Client: I have a nanobody of 116 residues against a eukaryotic ribosomal protein/NADH dehydrogenase domain-containing protein.

Target: MASKLALNAAVSELRFVLCQSSPSSAGTREFVSKSYEAIKKANPRLPVLIREAAGAEPSLFVRTAPQGVEKRLSLANLNAADVKKALESLAK

Starting design: QVQLVESGGGLVRTGGSLRLSCAASGSISENVFFKWYRQAPGLQREWIATIYDEESPSYASSVEGRFTGSRENEETVYLYLNNLEPEDTAVYYCEVLDLERFPDYWGQGTQVTVSS

Predicted starting complex, target first:
């Protein structure tokens, strides 16, 4: 549901890092490819950045306002449903 | 701080079965992933399972069909090891990925030894 993807207003940027081919990133690749538009629709002003890097451990970086603190959540070996659950936890 | 305790390891013959458990004590959030890894002597740690709820466990191809994970409650998961082979000999570790607090927690490991 689009409303489940609406994130806490304190979130000021999301950045997904993933590897184009590795098995550990497969769930992140699937989630991003299928869900990017829904995330932007639910959070139209939120920058959502996608970065591919060979061999990268799949990760979600979350920046929060006003301090600009950035935290990293590993997405390694999460399937697409798990990645969705991780993003939904930020909606709180 | 959260403490993770793996248990249920032991010595078993080829073809045998074990049930491992991972229990978290202390303050973990309700919204966590439990992950199982194993490490044989001299090798890198290998991911083998990720468990969030009963409907969506995932497994490494090396163990799929033989190992089954389940979540007992918010703080405890099991890993059922079936049809064990000598290649499954390793220390098995539990990791908690806390979606609300972000630090990973690891247990001390439990030894599984599979004899011919």
């Amino acid at each position: 549901m689009a409303s489940k993807l609406a994130l806490n207003a304190a979130v000021s940027e999301l950045r997904f890092v993933l590897c184009q081919s590795s098995p550990s990133s497969a769930g992140t690749r699937e989630f991003v490819s299928k869900s990017y538009e829904a995330i932007k629709k639910a959070n139209p002003r939120l920058p959502v950045l996608i970065r591919e890097a060979a061999g990268a451990e799949p990760s979600l970086f979350v920046r929060t306002a006003p301090q600009g603190v950035e935290k990293r959540l590993s997405l390694a070996n999460l399937n697409a449903a798990d990645v969705k659950k991780a993003l939904e936890s930020l909606a709180k | 701080q959260v403490q993770l305790v793996e248990s249920g390891g032991g010595l078993v013959r080829t073809g045998g079965s074990l049930r491992l458990s991972c229990a978290a004590s202390g303050s973990i959030s309700e919204n966590v992933f439990f992950k199982w890894y194993r490490q044989a002597p001299g090798l890198q740690r290998e991911w083998i399972a990720t468990i969030y709820d009963e409907e969506s466990p995932s497994y490494a191809s090396s163990v799929e069909g033989r190992f089954t994970g389940s979540r007992e409650n918010e703080e405890t998961v099991y890993l059922y090891l079936n049809n064990l082979e000598p290649e499954d000999t390793a220390v098995y570790y539990c990791e908690v990925l806390d979606l609300e607090r972000f630090p990973d927690y690891w247990g001390q490991g439990t030894q599984v030894t599979v004899s011919s």

How does it sit?

Consultant: All structures here are computed, and each effect comes from comparing predicted interfaces rather than from measurement. Numbering runs sequentially along each chain, with no antibody scheme.

The binder covers a strand, a loop and a helix of the target. In CDR3, F102 rests against the target's strand residues K71, R72 and L73. L97 and L99 also meet L73, L99 reaches the helix at A86 and S89, and E100 forms a salt bridge with K92. In CDR1, F33 lies against the target's L78 and D82, while K35 hydrogen-bonds to the backbone of loop residue A76. The target's N77 meets framework W47 and makes a backbone hydrogen bond with T50 of CDR2, whose Y52 leans on the target's K85.

This is our reference until a better design replaces it. Mutations are always the binder's.

Client: Would F102L make the binder better?

Consultant: Probably not; it looks far worse. F102 lies along the target's K71, R72 and L73, and with leucine the model cannot place the binder reliably. Leucine is still hydrophobic, so I infer that the ring's broad, flat surface matters.

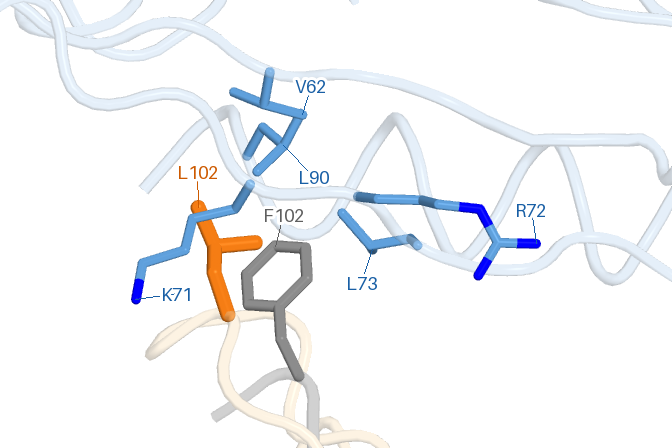
F102L beside the target's V62, K71, R72, L73 and L90, with the old side chain gray, the new one orange and target residues blue. The close-ups each come from a single predicted structure, whose polar contacts are dashed; the description keeps to bonds found in a majority of the models.

Client: Say whether D53I raises binding.

Consultant: It doesn't; predicted binding falls sharply, with no dependable pose. D53 has no consistent contact with the target here, so the contacts don't explain the loss.

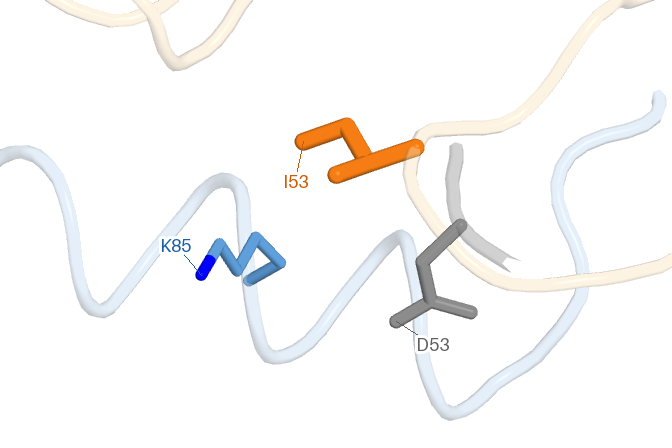
D53I with the target's K85.

Client: Do N31T and F33Y loosen the hold on the target?

Consultant: Yes, the predicted hold is much weaker, and the placement becomes uncertain. N31 only grazes the target's S89 and K92, whereas F33 sits against L78 and D82. Tyrosine's added hydroxyl might crowd that spot, but the two mutations can't be separated.

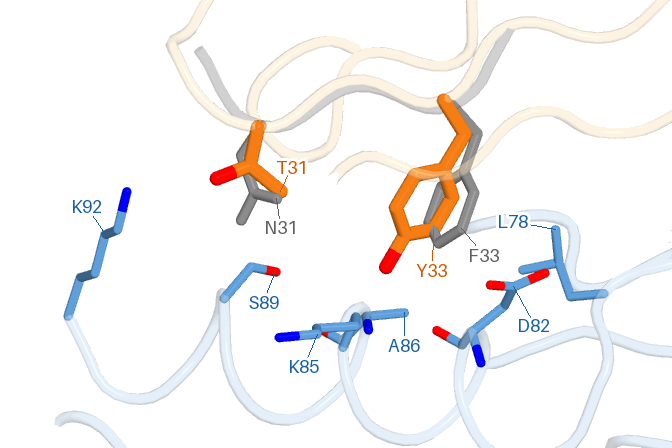
F33Y and N31T laid onto the earlier pose, near the target's L78, D82, S89 and K92.

Client: Are N31S and K35R likely to hurt the interaction?

Consultant: Yes, they likely hurt it badly, again leaving no trustworthy pose. Arginine keeps K35's charge, but its larger head may not suit the hydrogen bond to the target's A76 backbone. Losing N31, with its faint contacts, could also be responsible.

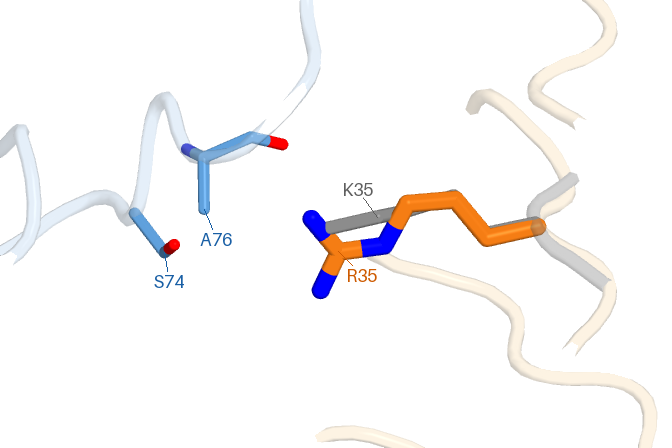
K35R laid onto the earlier pose, by the target's S74 and A76.

Client: Would you keep or drop the design with F33I and Y52G?

Consultant: Keep it; predicted binding improves, and it becomes the reference. I33 covers the target's L78 and D82 as phenylalanine does. G52 gives up the tyrosine's contact with K85 and only brushes D82. Meanwhile the binder's L99 gains K85 and a backbone hydrogen bond to S89, and F102 reaches V62. Shedding two aromatic rings may let the binder settle closer, though neither mutation can take the credit alone.

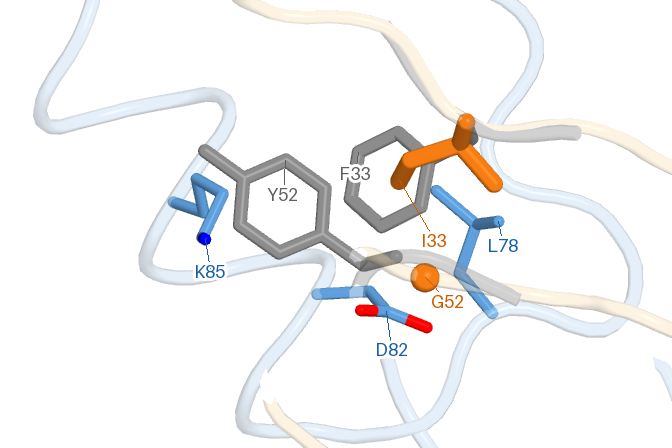
F33I and Y52G with the target's L78, D82 and K85.

Client: Predict the effect of E30D, V32I, D53E and E54D on complex formation.

Consultant: It is predicted to be about the same, so the reference stays. Positions 30 and 32 make no lasting contact before or after. In this reference D53 and E54 both form salt bridges with the target's K85, and the swapped acids keep them, although position 53 loses its packing. The flexible lysine apparently accommodates either length.

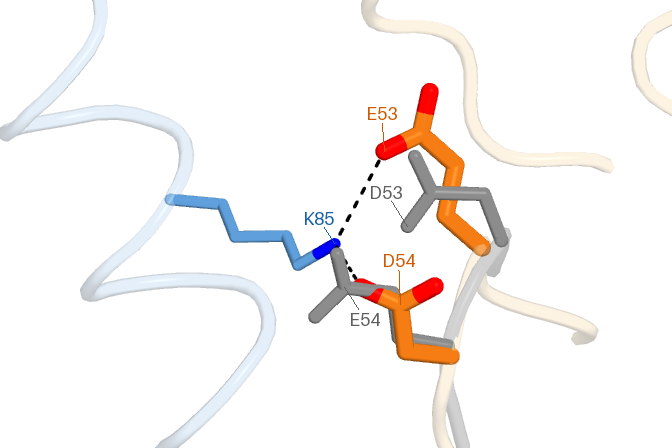
D53E and E54D with the target's K85.

Client: Would R101S make the binder better?

Consultant: Probably not; it looks unchanged, and we leave it out. Arginine and serine alike only skim the target's K71, so there is little contact to lose.

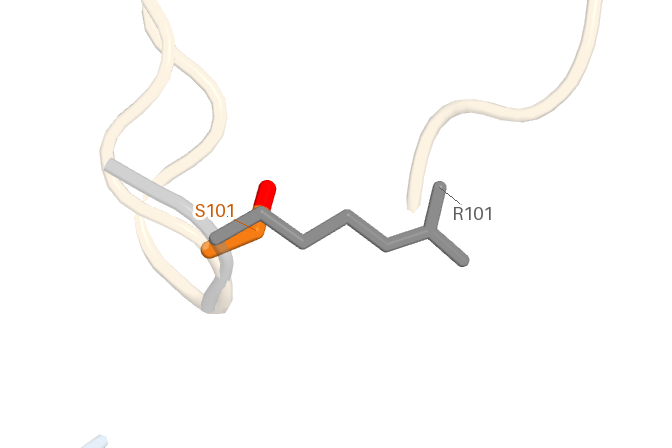
R101S, with no target residue close enough to draw.

Client: Say whether T50P, L97R, L99F and R101Y raise binding.

Consultant: They don't; they lower predicted binding greatly, and no clear pose emerges. Proline removes the hydroxyl at 50, where threonine bonds to the target's N77 backbone. Arginine brings a charge near the target's L73, and phenylalanine must fit where L99 nestles among L73, K85 and A86. Any of these could outweigh the change at peripheral R101.

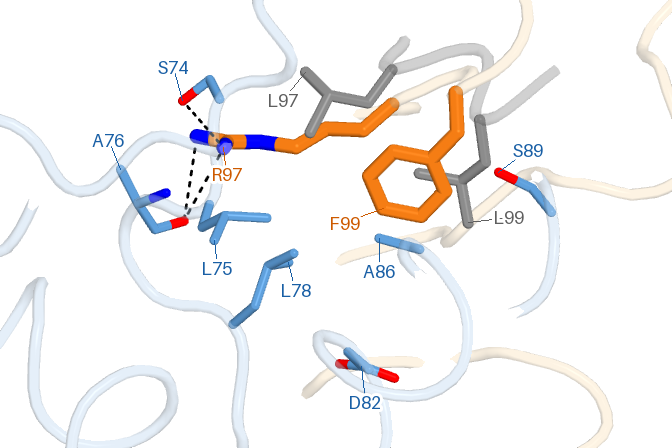
L99F and L97R near the target's S74, L78, D82, A86 and S89.

Client: Do L99E and R101D weaken the hold?

Consultant: Yes, the modelled hold is greatly reduced, with no settled placement. Acids might seem apt near the target's K85 and K71, but L99 also lies against nonpolar L73 and A86. Burying a charge there is probably costly, although R101D may contribute.

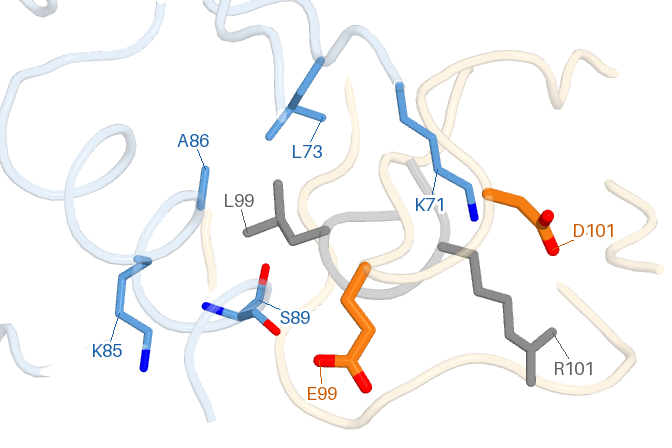
L99E and R101D with the target's K71, L73, K85, A86 and S89.

Client: Is E100D likely to hurt the interaction?

Consultant: No, it probably stays the same, as does our reference. E100 has no steady partner in this design, and D100 forms a salt bridge with the target's K92. Such a bridge at the target's very end may be too exposed to add much.

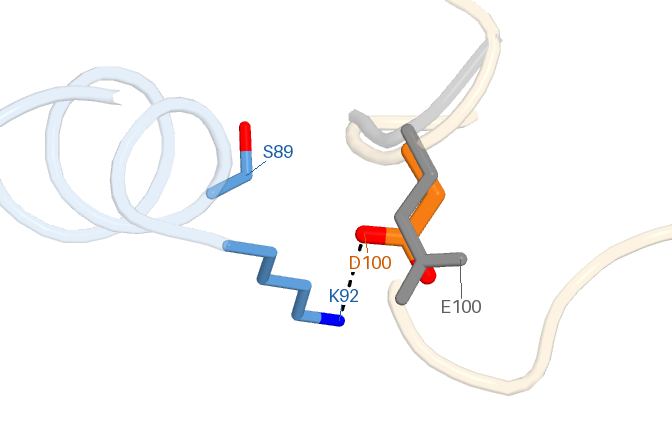
E100D with the target's S89 and K92.

Client: Keep or drop D53I, E55T, E100D and P103G together?

Consultant: Keep them; predicted binding improves greatly, making this the reference. Position 53 trades its salt bridge with the target's K85 for a backbone hydrogen bond to D82. E55's hydrogen bond to N79 and packing on A81 give way to T55's light touches on those residues and D82. D100 pairs with K92, and G103 newly grazes L73.

Removing two acids near the target's D82 may ease repulsion, and glycine may relax CDR3. Yet D53I alone is very damaging in the starting design, and E100D alone is neutral, so the gain seems to depend on context.

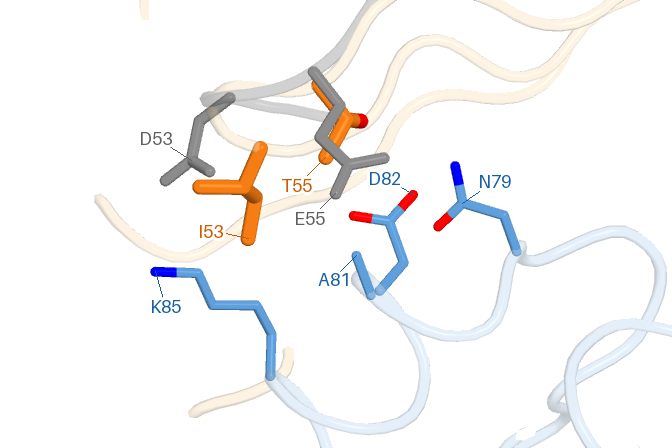
E55T and D53I with the target's N79, A81, D82 and K85.

Client: What do I33H, T55V, S58A and F102I do to complex formation?

Consultant: It is predicted to be strongly disfavoured, with no reliable pose. F102 now spans the target's V62, K71, R72, L73 and L90, which isoleucine probably covers less well. Histidine also puts a polar ring where I33 meets L78, while T55 and S58, both lightly engaged, lose their hydroxyls. No single cause is isolated.

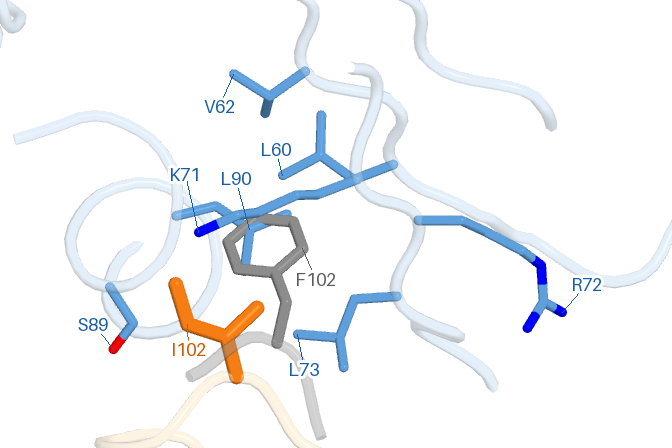
F102I among the target's L60, V62, K71, R72, L73 and L90.

Client: Would T55K and L97F make the binder better?

Consultant: Probably not; it looks much worse. K55 finds no stable partner, despite the target's nearby D82. L97 touches both L73 and L78, but F97 keeps only L73. The binder also loses L99's hydrogen bond to S89 and F102's contact with V62, suggesting that CDR3 is nudged out of place.

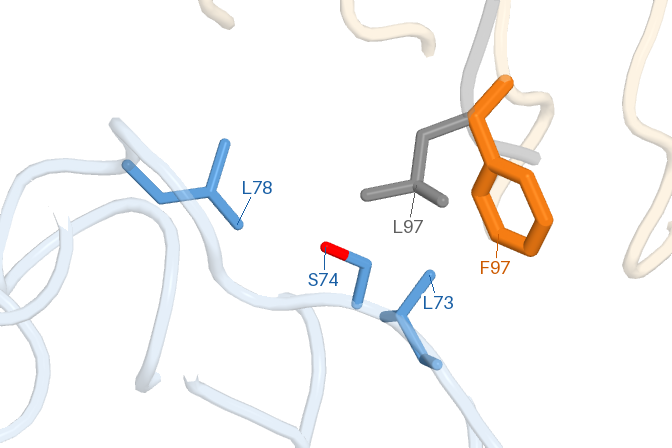
L97F with the target's L73, S74 and L78.

Client: Say whether I33V, T50S, L97I and F102L raise binding.

Consultant: They don't; predicted binding drops steeply. V33 still meets the target's L78 and D82, and S50 keeps the bond to N77's backbone. However, I97 loses L78, and L102 loses R72 and L90. These conservative swaps seem to add up to thinner hydrophobic packing.

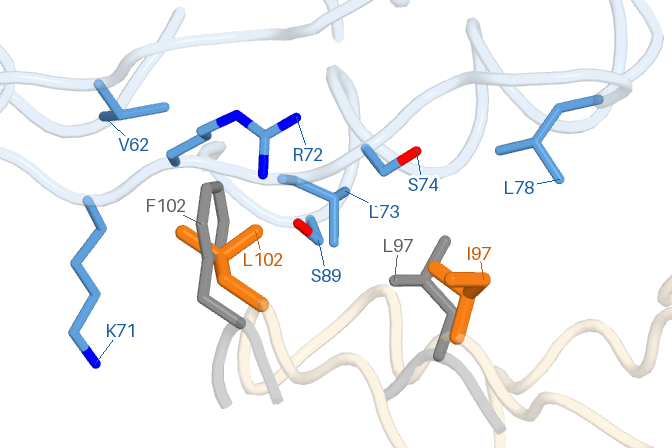
F102L and L97I with the target's V62, K71, R72, L73 and L78.

Client: On the current reference, does R101S reduce the hold?

Consultant: No, the predicted hold becomes firmer, and this is the new reference. R101 has no regular contact, and S101 merely brushes the target's K71, which hardly explains the gain. Removing a positive charge near that lysine might help, but the same mutation is neutral in the earlier background, so any benefit depends on the rest of the binder.

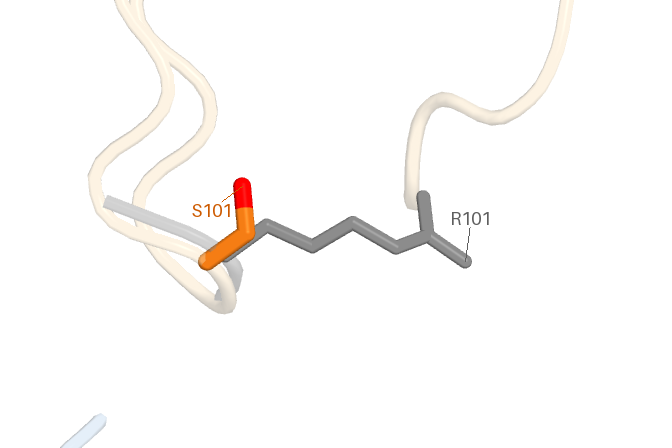
R101S, with no target residue within drawing range.

Client: Are T50H and E54D likely to hurt?

Consultant: Yes, they likely hurt a great deal. H50 keeps the hydrogen bond to the target's N77 backbone, adds packing on L78 and D82, and hydrogen-bonds to D82. D54 retains the salt bridge with K85. The contacts therefore don't explain the loss. Since E54D is tolerated in an earlier combination, I suspect that histidine's bulk strains the fit.

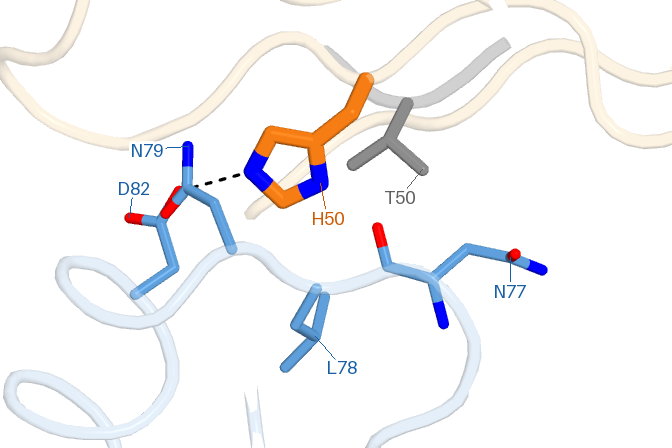
T50H with the target's N77, L78, N79 and D82.

Client: Would you keep or drop E54D with S58T?

Consultant: Either way; predicted binding hardly shifts, so the reference stands. The salt bridge from 54 to the target's K85 fades to a slight touch, and T58 skims N77 just as serine does. That bridge appears dispensable, and suspicion about the previous design falls further on T50H.

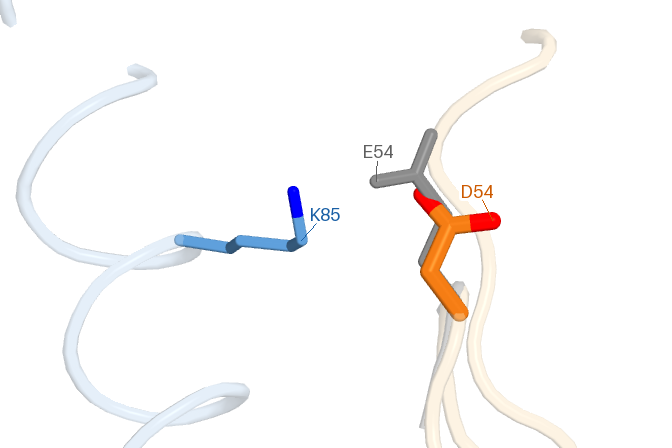
E54D with the target's K85.

Client: Predict how T50Y, I53W, T55Q and F102L affect complex formation.

Consultant: It is expected to be heavily disfavoured, and the pose is unresolved. In the reference, T50 bonds to the target's N77, I53 and T55 bond to D82, and I53 rests on K85. Enlarging all three may crowd CDR2 against the target. F102L, already damaging alone in the starting design, also removes a ring whose contacts now extend to L60.

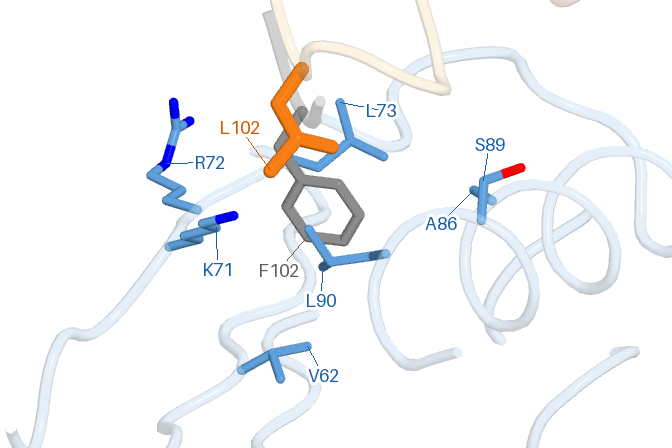
F102L with the target's V62, K71, R72, L73 and L90.

Client: Would G52K and F102W make the binder better?

Consultant: Probably not; it looks far worse. K52 forms a salt bridge with the target's D82, which glycine scarcely touches. W102 adds packing on F61 and A86 and hydrogen bonds to S89 and the A86 backbone, while S101 gains a backbone bond to K71. But I53 loses its backbone bond to D82. Either larger side chain may distort the fit; extra contacts need not mean a better design.

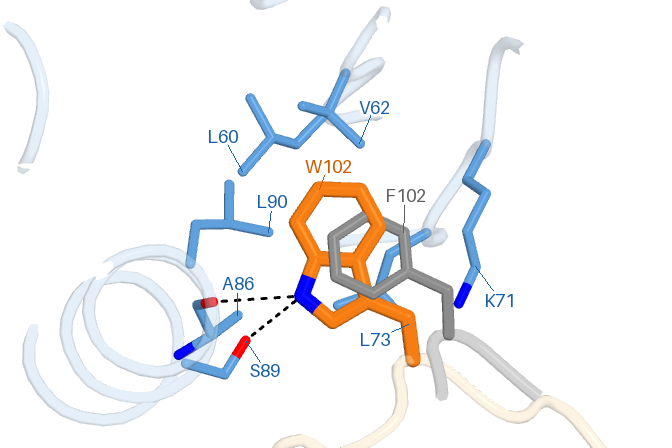
F102W among the target's L60, V62, K71, L73, A86, S89 and L90.

Client: Which design comes out best overall?

Consultant: The one carrying F33I, Y52G, D53I, E55T, E100D, R101S and P103G. It is predicted to be far better than the start, with a confidently modelled interface.

Final design: QVQLVESGGGLVRTGGSLRLSCAASGSISENVIFKWYRQAPGLQREWIATIGIETSPSYASSVEGRFTGSRENEETVYLYLNNLEPEDTAVYYCEVLDLDSFGDYWGQGTQVTVSS

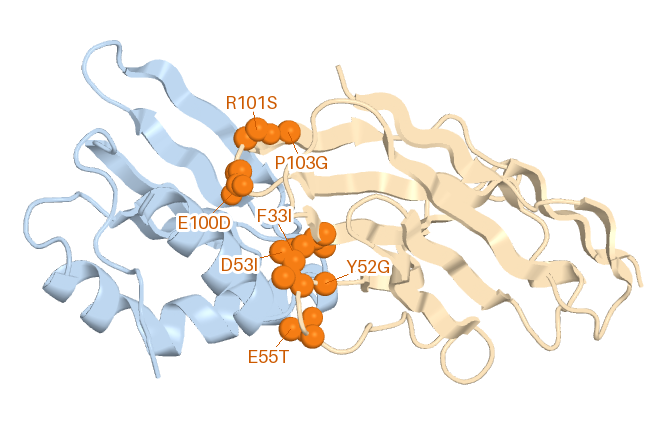
The final complex, with the target pale blue, the binder pale orange and side chains that differ from the start as orange spheres.

Client: What does this target want from a binder?

Consultant: The predictions favour well-fitted hydrophobic packing where its strands meet its helix. That means phenylalanine at binder position 102, against the target's L60, V62, K71 to L73 and L90, with leucine at 97 by L73 and at 99 by K85 and A86. Isoleucine at 33 covers L78 and D82.

Along the target's loop, they favour retaining K35 and a small T50 for backbone hydrogen bonds to A76 and N77, with W47 alongside. At the helix, they favour G52, I53 and T55 in combination, the latter two bonding to D82. Acids at 54 and 100 pair with K85 and K92, though those bridges seem secondary, and serine at 101 with glycine at 103 suits this background.

They argue against replacing F102, putting charge at 97 or 99, and adding bulk at 50, 52 or 97, although most of those warnings rest on combined mutations.